# Shaping a minibinder for an McjB C-terminal domain-containing protein

One phenylalanine, sitting in a loop, gathers side chains from all three helices of our starting binder. It belongs to today's target, a microcin J25-processing protein McjB C-terminal domain-containing protein from Actinomycetes.

Here is the target: MTTPMELSPPPAQQPIALRVQALLAVALARTLARRSPARIRAVLDKTSLGARPATHAEALRAFNAVMAVSRRCRGPRGCLPRSIATALLCRAWGCWPVWIVGIRRIGPFAGHAWIEAQGELVGEMHPDGYFLPMVQVGPKSAERGNGVGRPVEHTRRS

And here is our 64-residue starting minibinder: QNLSEEEKMKKFKEVFNSQDHSKTPAGRAMKEHFEKAKHSLDDLMKFAFAFDGVDGFEFYKNFQ

Here is the predicted structure of the unmutated complex.
């Protein structure tokens, strides 16, 4: 290797492309985050259709990209747009994590939004039982067949 | 995940009521808003994101 510039222009473009994707995801997430939780859930339920489950590494990469481009998502009131943007970025890659909103059980009462993948928290570290999940939108692989269920809408995912 | 909306609302209320909100003006204001809120899961979650901890009423006022 004698001239790294000639061999690796794509790596420099990849960080820029990732930043652009993350900025778009953040813009959409901030818009959606102003809606009611039921509206957010409905949009995310639809958006998640067809996506495979995200691995923890994929979700963490999306989380870190969102955090790198958005001061709002890094801030104390950022959990809702952060969690939505992370999920949307995963969707752009064909995958979906588990998007969750709930409440904090320990300490001062507050709502919180976060991401899990492969059963683990993504980008956050809290004790077991710290949150009580209330609403979640996980991957809905086409026809998981695990429940004729009719939660909100009867969807025969064939 | 398998819990009905009613069961989730019950758990939400149990968590909120398990904490003592009477010790600060912010906590008392938060409890007053909680008691006045519509009791759907969506309304409760909107309430939860409007407040941020013990001093959430001051935060909520500035946010609104």
């Amino acid at each position: 290797m004698t001239t790294p510039m000639e061999l690796s222009p794509p790596p420099a473009q990849q960080p820029i492309a990732l930043r652009v994707q993350a900025l778009l995801a953040v813009a959409l997430a901030r818009t959606l985050a102003r809606r009611s939780p039921a509206r957010i859930r409905a949009v995310l339920d639809k958006t998640s259709l067809g996506a495979r489950p995200a691995t923890h590494a994929e979700a963490l990469r999306a989380f870190n990209a969102v955090m790198a481009v958005s001061r709002r998502c890094r801030g104390p009131r950022g959990c809702l747009p952060r969690s939505i943007a992370t999920a949307l970025l995963c969707r752009a890659w064909g995958c979906w994590p588990v998007w969750i909103v709930g409440i904090r059980r320990i300490g001062p009462f507050a709502g919180h939004a976060w991401i899990e993948a492969q059963g683990e928290l993504v980008g956050e570290m809290h004790p077991d039982g710290y949150f009580l999940p209330m609403v979640q939108v996980g991957p809905k692989s086409a026809e998981r067949g695990n429940g004729v269920g009719r939660p909100v809408e009867h969807t025969r995912r064939s | 995940q398998n819990l009905s909306e009613e069961e989730k609302m019950k758990k939400f209320k149990e968590v909120f009521n398990s904490q003592d909100h009477s010790k600060t003006p912010a906590g008392r204001a938060m409890k007053e808003h909680f008691e006045k809120a519509k009791h759907s899961l969506d309304d409760l979650m909107k309430f939860a994101f409007a407040f941020d901890g013990v001093d959430g009423f001051e935060f909520y006022k500035n946010f609104q």

That phenylalanine is the target's Phe109, met by binder residues Phe12, Phe16, Gln19, Met30, Phe47 and Ala48. The binder also rests against the target's Met134 and Pro37. Every structure and outcome here is a computer prediction, with nothing measured. Each candidate is built from the best design so far and compared with it.

## 1. K8L and V54S

The complex between the target and the K8L, V54S variant is predicted to be tighter than the starting one. In the first helix, Leu8 gives up lysine's hydrogen bond to the backbone of target Met134 but still leans on that residue, a natural partner for a nonpolar side chain. In a binder loop, Ser54 grazes target Arg77, where valine made no lasting contact. Either change could be responsible, and we carry both forward.

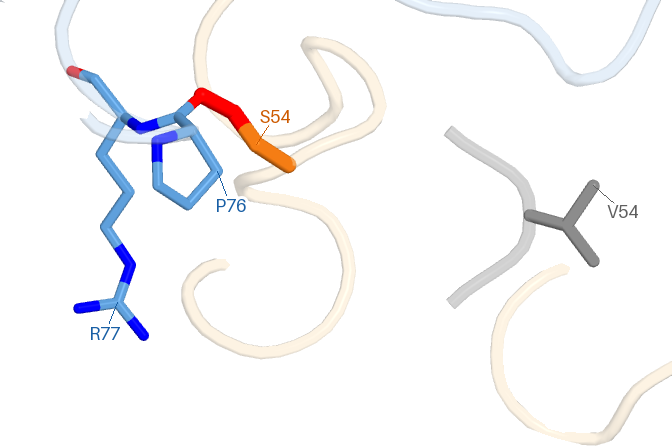
V54S near target Pro76 and Arg77, with the old binder laid onto the new pose, the old side chain gray, the new one orange and target residues blue. The close-ups each come from a single predicted structure, whose polar contacts are dashed; the text counts only contacts that most of the models share.

## 2. F16I and S54Y

With F16I and S54Y, predicted binding weakens sharply. Ile16, in the first helix, still meets target Phe109, though without an aromatic ring, and Tyr54 finds no steady partner. The binder shifts, and its Gln19 trades hydrogen bonds to the backbone of target Arg105 and Phe109 for one to Gly107. This candidate alone cannot apportion the blame.

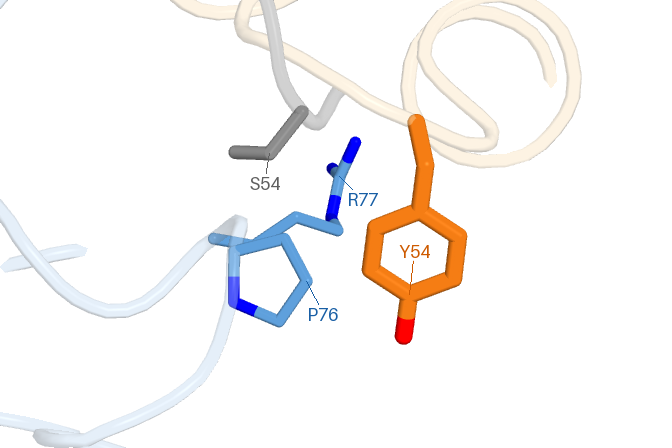
S54Y beside target Pro76 and Arg77.

## 3. K11P

The predicted consequence of K11P is weakened binding. Lysine and proline both just brush target Leu132, so contacts explain little. Proline lacks the backbone hydrogen that a helix needs, so it may distort the first helix, and the pose does move.

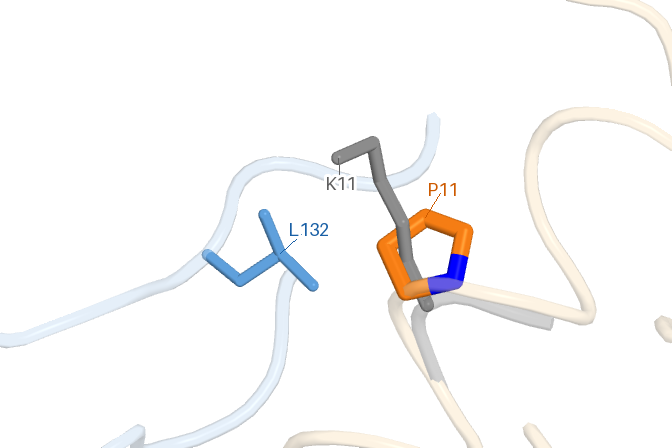
K11P beside target Leu132.

## 4. D42Q

Variant D42Q behaves in the model as a compromised binder. Asp42, in the third helix, hydrogen-bonds to the backbone of target Ala38. Glutamine loses that bond and lies against target Ser36 and Pro37 in a shifted pose. A short, negative side chain plausibly suits this backbone better.

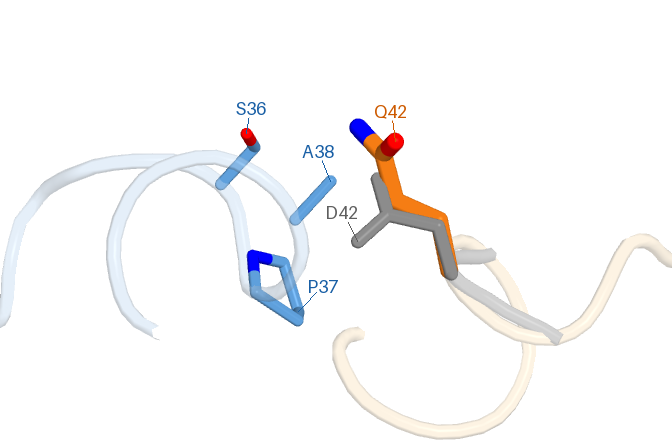
D42Q with target Ser36, Pro37 and Ala38.

## 5. S54Y

The S54Y variant is predicted to bind about as tightly as the best design so far. The pose shifts and the faint contact with target Arg77 disappears, at no apparent cost. That points to F16I as the likely problem in candidate 2. We keep serine.

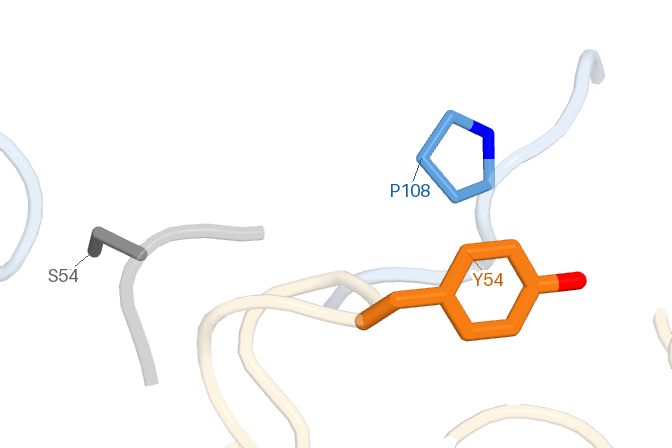
S54Y near target Pro108, with the old binder laid onto the new pose.

## 6. F16V and G53L

With F16V and G53L, computed binding falls steeply. Val16 still reaches target Phe109, but binder Gln19 loses its hydrogen bond to that residue. Leu53 replaces a loop glycine that skimmed Phe109, and presses against target Ala110, His112 and Phe131. Losing the ring at 16 again looks costly, although losing glycine's flexibility may matter too.

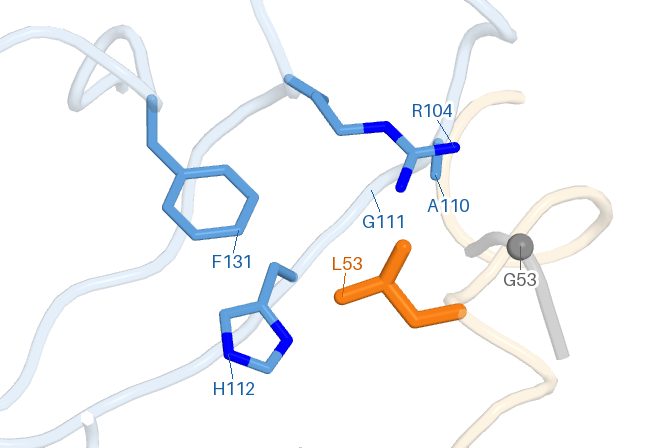
G53L among target Arg104, Ala110, Gly111, His112 and Phe131.

## 7. D42R

The consequence of D42R is greatly weakened binding in the prediction. Arginine stays against target Ala38 but, like glutamine, loses the backbone hydrogen bond. Its side chain cannot accept such a bond, and its positive charge may be unwelcome on a helix that carries target Arg41.

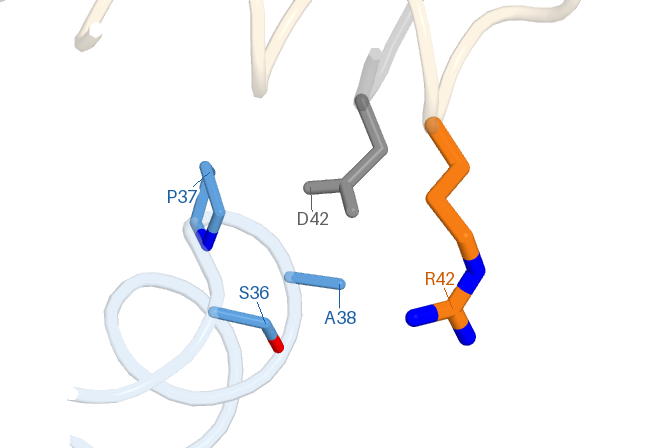
D42R with target Ser36, Pro37 and Ala38.

## 8. L8M and D52S

Variant L8M, D52S is modelled as a poorer binder. Met8 keeps the contact with target Met134. In the loop after the third helix, Asp52 only skirts target Cys79, Ala110 and Gly111, whereas serine hydrogen-bonds to the Gly111 backbone. The pose shifts, and the contacts leave the decline unexplained.

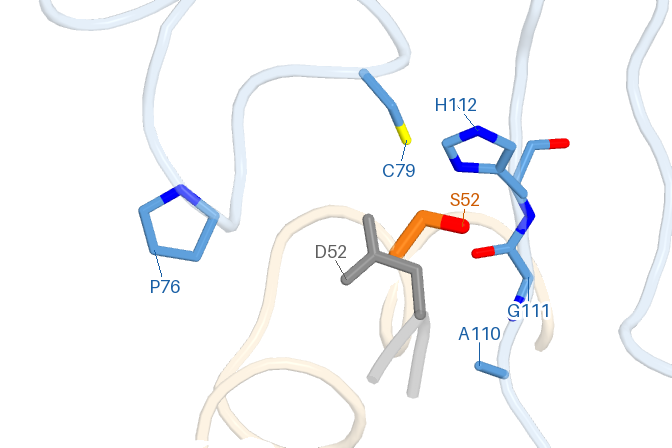
D52S with target Pro76, Cys79, Ala110, Gly111 and His112.

## 9. L8I and F12L

The complex with the L8I, F12L variant is predicted to be far looser. Ile8 touches target Val135 as well as Met134. Leu12, also in the first helix, retains target Ile103, Phe109 and Met134, but may fill the space between them less well than a ring. Binder Asp42 also loses its hydrogen bond as the pose moves. We cannot separate the two changes.

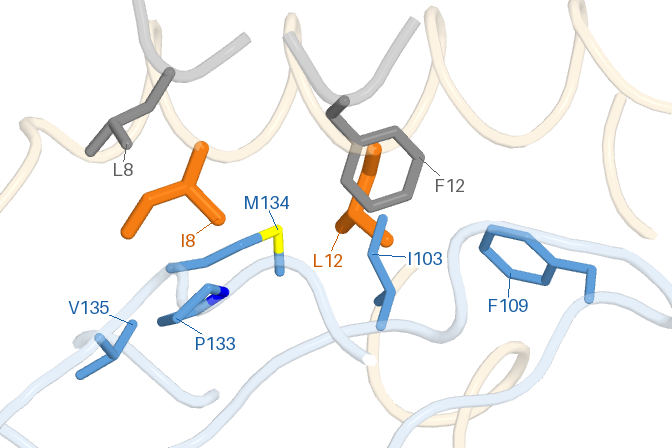
F12L and L8I with target Ile103, Phe109, Pro133, Met134 and Val135.

## 10. K46L

With K46L, predicted binding weakens. Both side chains lie against target Pro37 from the third helix, and the pose shifts. The contacts offer no clear reason for the loss.

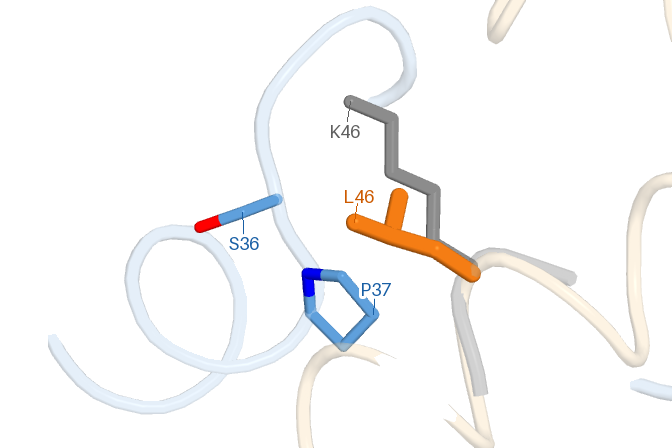
K46L beside target Ser36 and Pro37.

## 11. L8F

The expected consequence of L8F is much weaker binding. Phenylalanine meets target Met134 just as leucine does, but the binder is displaced. Perhaps the rigid ring is too bulky here, so being nonpolar is not enough.

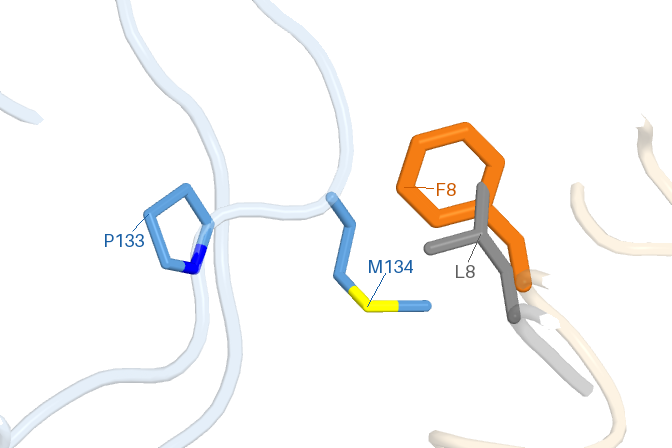
L8F beside target Pro133 and Met134.

## 12. D52M

Variant D52M behaves as an improved binder in the model. Where aspartate hovered at the surface, methionine nestles among target Cys79, Leu80, Val101, Gly111, His112 and Ala113. A long, flexible, uncharged side chain seems well matched to this largely nonpolar pocket. The binder resettles, and its Met45 gains target Val135. Binder Asp42 lets go of target Ala38, so that hydrogen bond is apparently dispensable in this pose. We carry D52M forward.

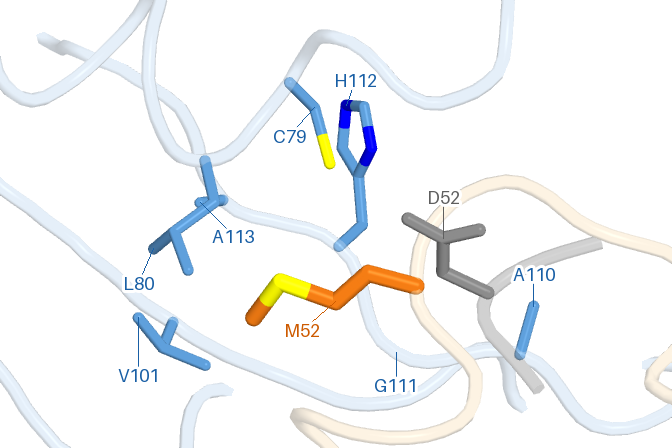
D52M among target Cys79, Leu80, Val101, Ala110, Gly111, His112 and Ala113.

## 13. L3F

The L3F variant is expected to bind about as tightly as the best design so far. Neither side chain, out near the binder's N-terminus, has a steady target partner. Leucine stays.

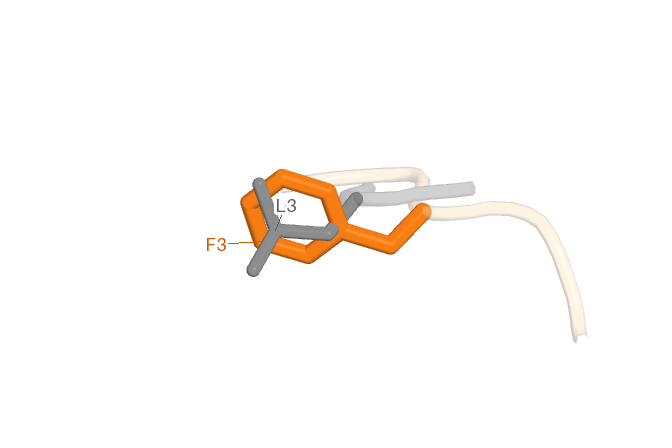
L3F, with no target residue close enough to be drawn.

## 14. L41F

With L41F, predicted binding improves. From the third helix, leucine hardly reaches target Met134, while phenylalanine lies against both Met134 and Val135 in an adjusted pose. The larger ring probably covers more of this nonpolar strand. This becomes the best design so far.

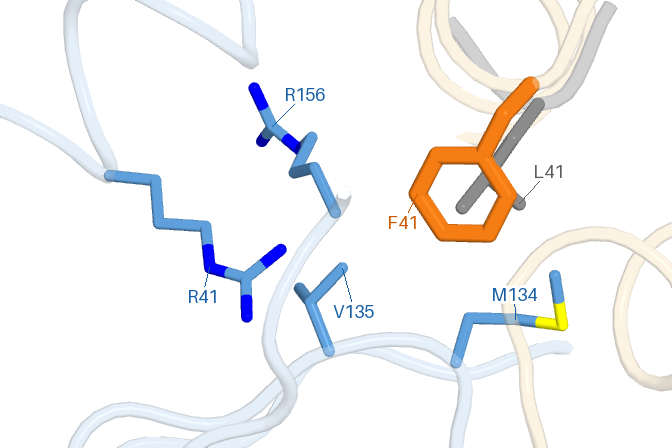
Binder change L41F with target Arg41, Met134, Val135 and Arg156.

## 15. F41S and M45R

The computed consequence of F41S with M45R is severely weakened binding. Ser41 has no lasting hold on the target. Arg45, a helical turn along, keeps target Pro37 and Val135, loses Val101 and Met134, and brings its positive charge close to target Arg41. Lost packing and repulsion could both contribute.

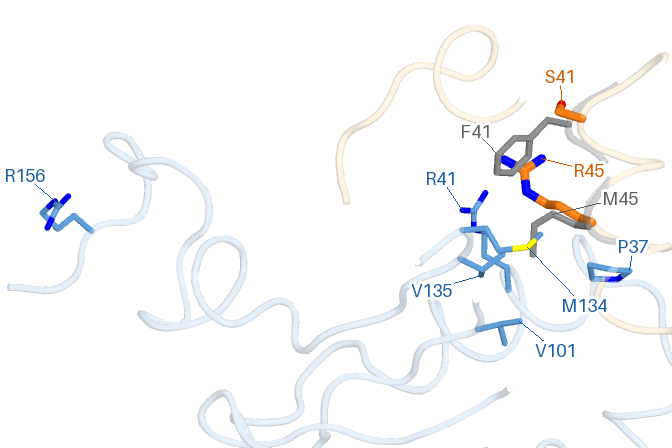
M45R and F41S with target Pro37, Arg41, Val101, Met134, Val135 and Arg156.

## 16. F12M and F41H

Variant F12M, F41H is predicted to be a badly compromised binder. Met12 keeps target Ile103 and Met134 but loses Phe109, and the more polar His41 makes no steady contact. As the pose shifts, binder Met45 also leaves target Val101. Either lost phenylalanine could account for the drop.

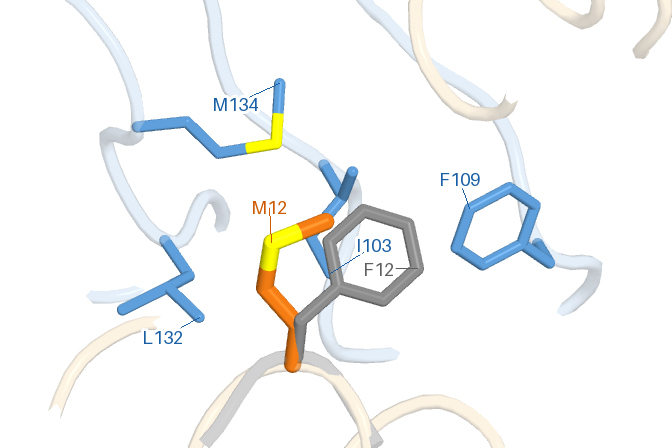
F12M with target Ile103, Phe109, Leu132 and Met134.

## 17. M45Y

The M45Y variant is predicted to bind less tightly than the best design so far. Tyrosine holds target Pro37, Val101 and Val135 but loses Met134. The binder moves, and its Gln19 swaps hydrogen bonds to target Arg104 and Arg105 for one to Gly107. Methionine's flexible chain may simply fit this space better.

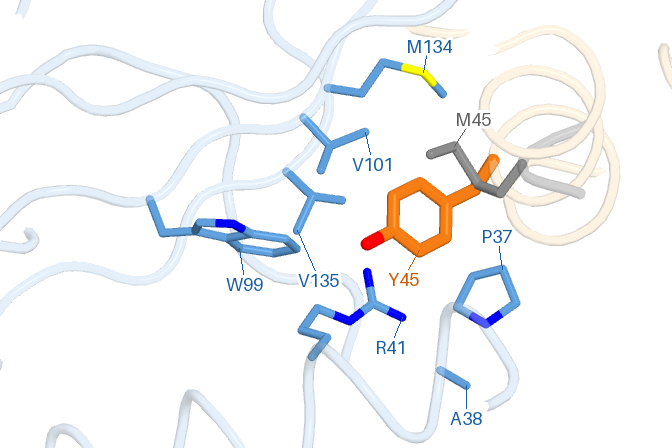
M45Y with target Pro37, Ala38, Arg41, Trp99, Val101, Met134 and Val135.

## 18. N2Q and Q19R

With N2Q and Q19R, modelled binding holds roughly steady. Position 2 stays clear of the target. In the loop after the first helix, Gln19 hydrogen-bonds to the backbone of target Arg104, Arg105 and Phe109, while arginine merely brushes Ile106 and Gly107 in a shifted pose. Those bonds may matter less than they appear to. Neither change is kept.

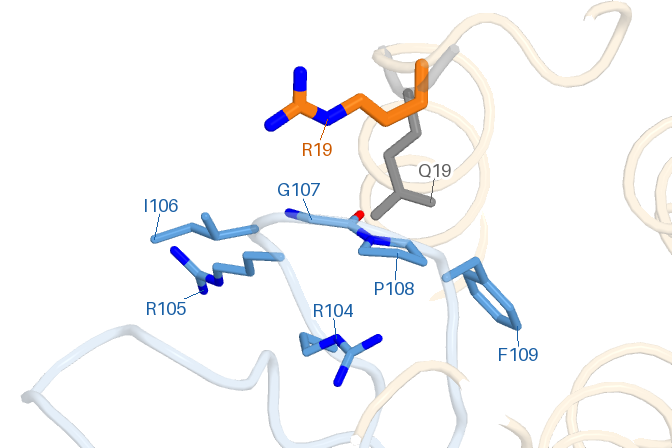
Q19R with the target stretch from Arg104 to Phe109.

## 19. S4Y

The predicted consequence of S4Y is preserved binding. Serine, near the binder's N-terminus, has no steady partner, and tyrosine only grazes target Glu153, probably too lightly to matter. Serine stays.

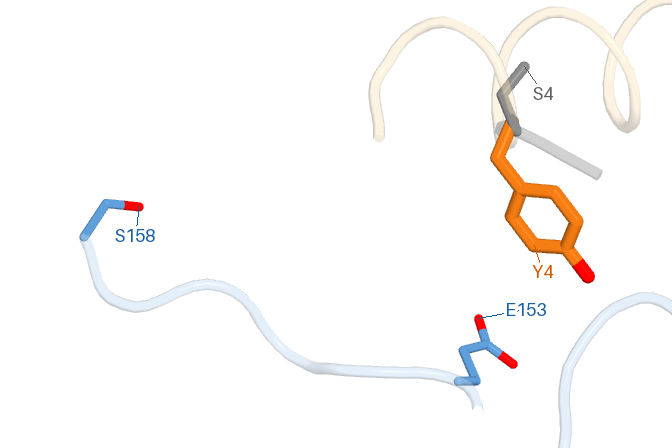
S4Y near target Glu153 and Ser158.

## What this target wants

The best design overall is candidate 14, carrying K8L, L41F, D52M and V54S. It is predicted to bind far better than the start, with a confidently modelled interface.

Here is its sequence: QNLSEEELMKKFKEVFNSQDHSKTPAGRAMKEHFEKAKHSFDDLMKFAFAFMGSDGFEFYKNFQ

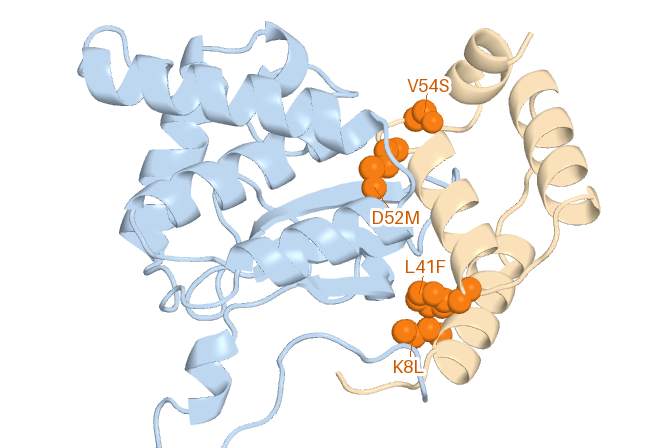
The whole final complex, with the target pale blue, the binder pale orange and side chains that differ from the start as orange spheres.

The predictions favor nonpolar side chains fitted to each patch. Around target Phe109, binder Phe12, Phe16, Met30, Phe47 and Phe51 form a cluster. Keep the rings at 12 and 16, since every replacement fares far worse, though always alongside another change. Along target Met134, the predictions favor leucine at binder position 8, phenylalanine at 41 and methionine at 45. The pocket by target Leu80 and Val101 prefers methionine to aspartate at binder position 52, with Phe49 alongside, while binder Phe51 and Gly53 make backbone hydrogen bonds to target Gly111.

The same predictions argue against proline at binder position 11, phenylalanine at 8, tyrosine at 45, leucine at 46, and glutamine or arginine at 42. Polar residues at 41 and positive charge near the target's Arg41 also look risky. Binder positions 2, 3, 4 and 54, and even the hydrogen-bonding 19, appear to tolerate the changes tried.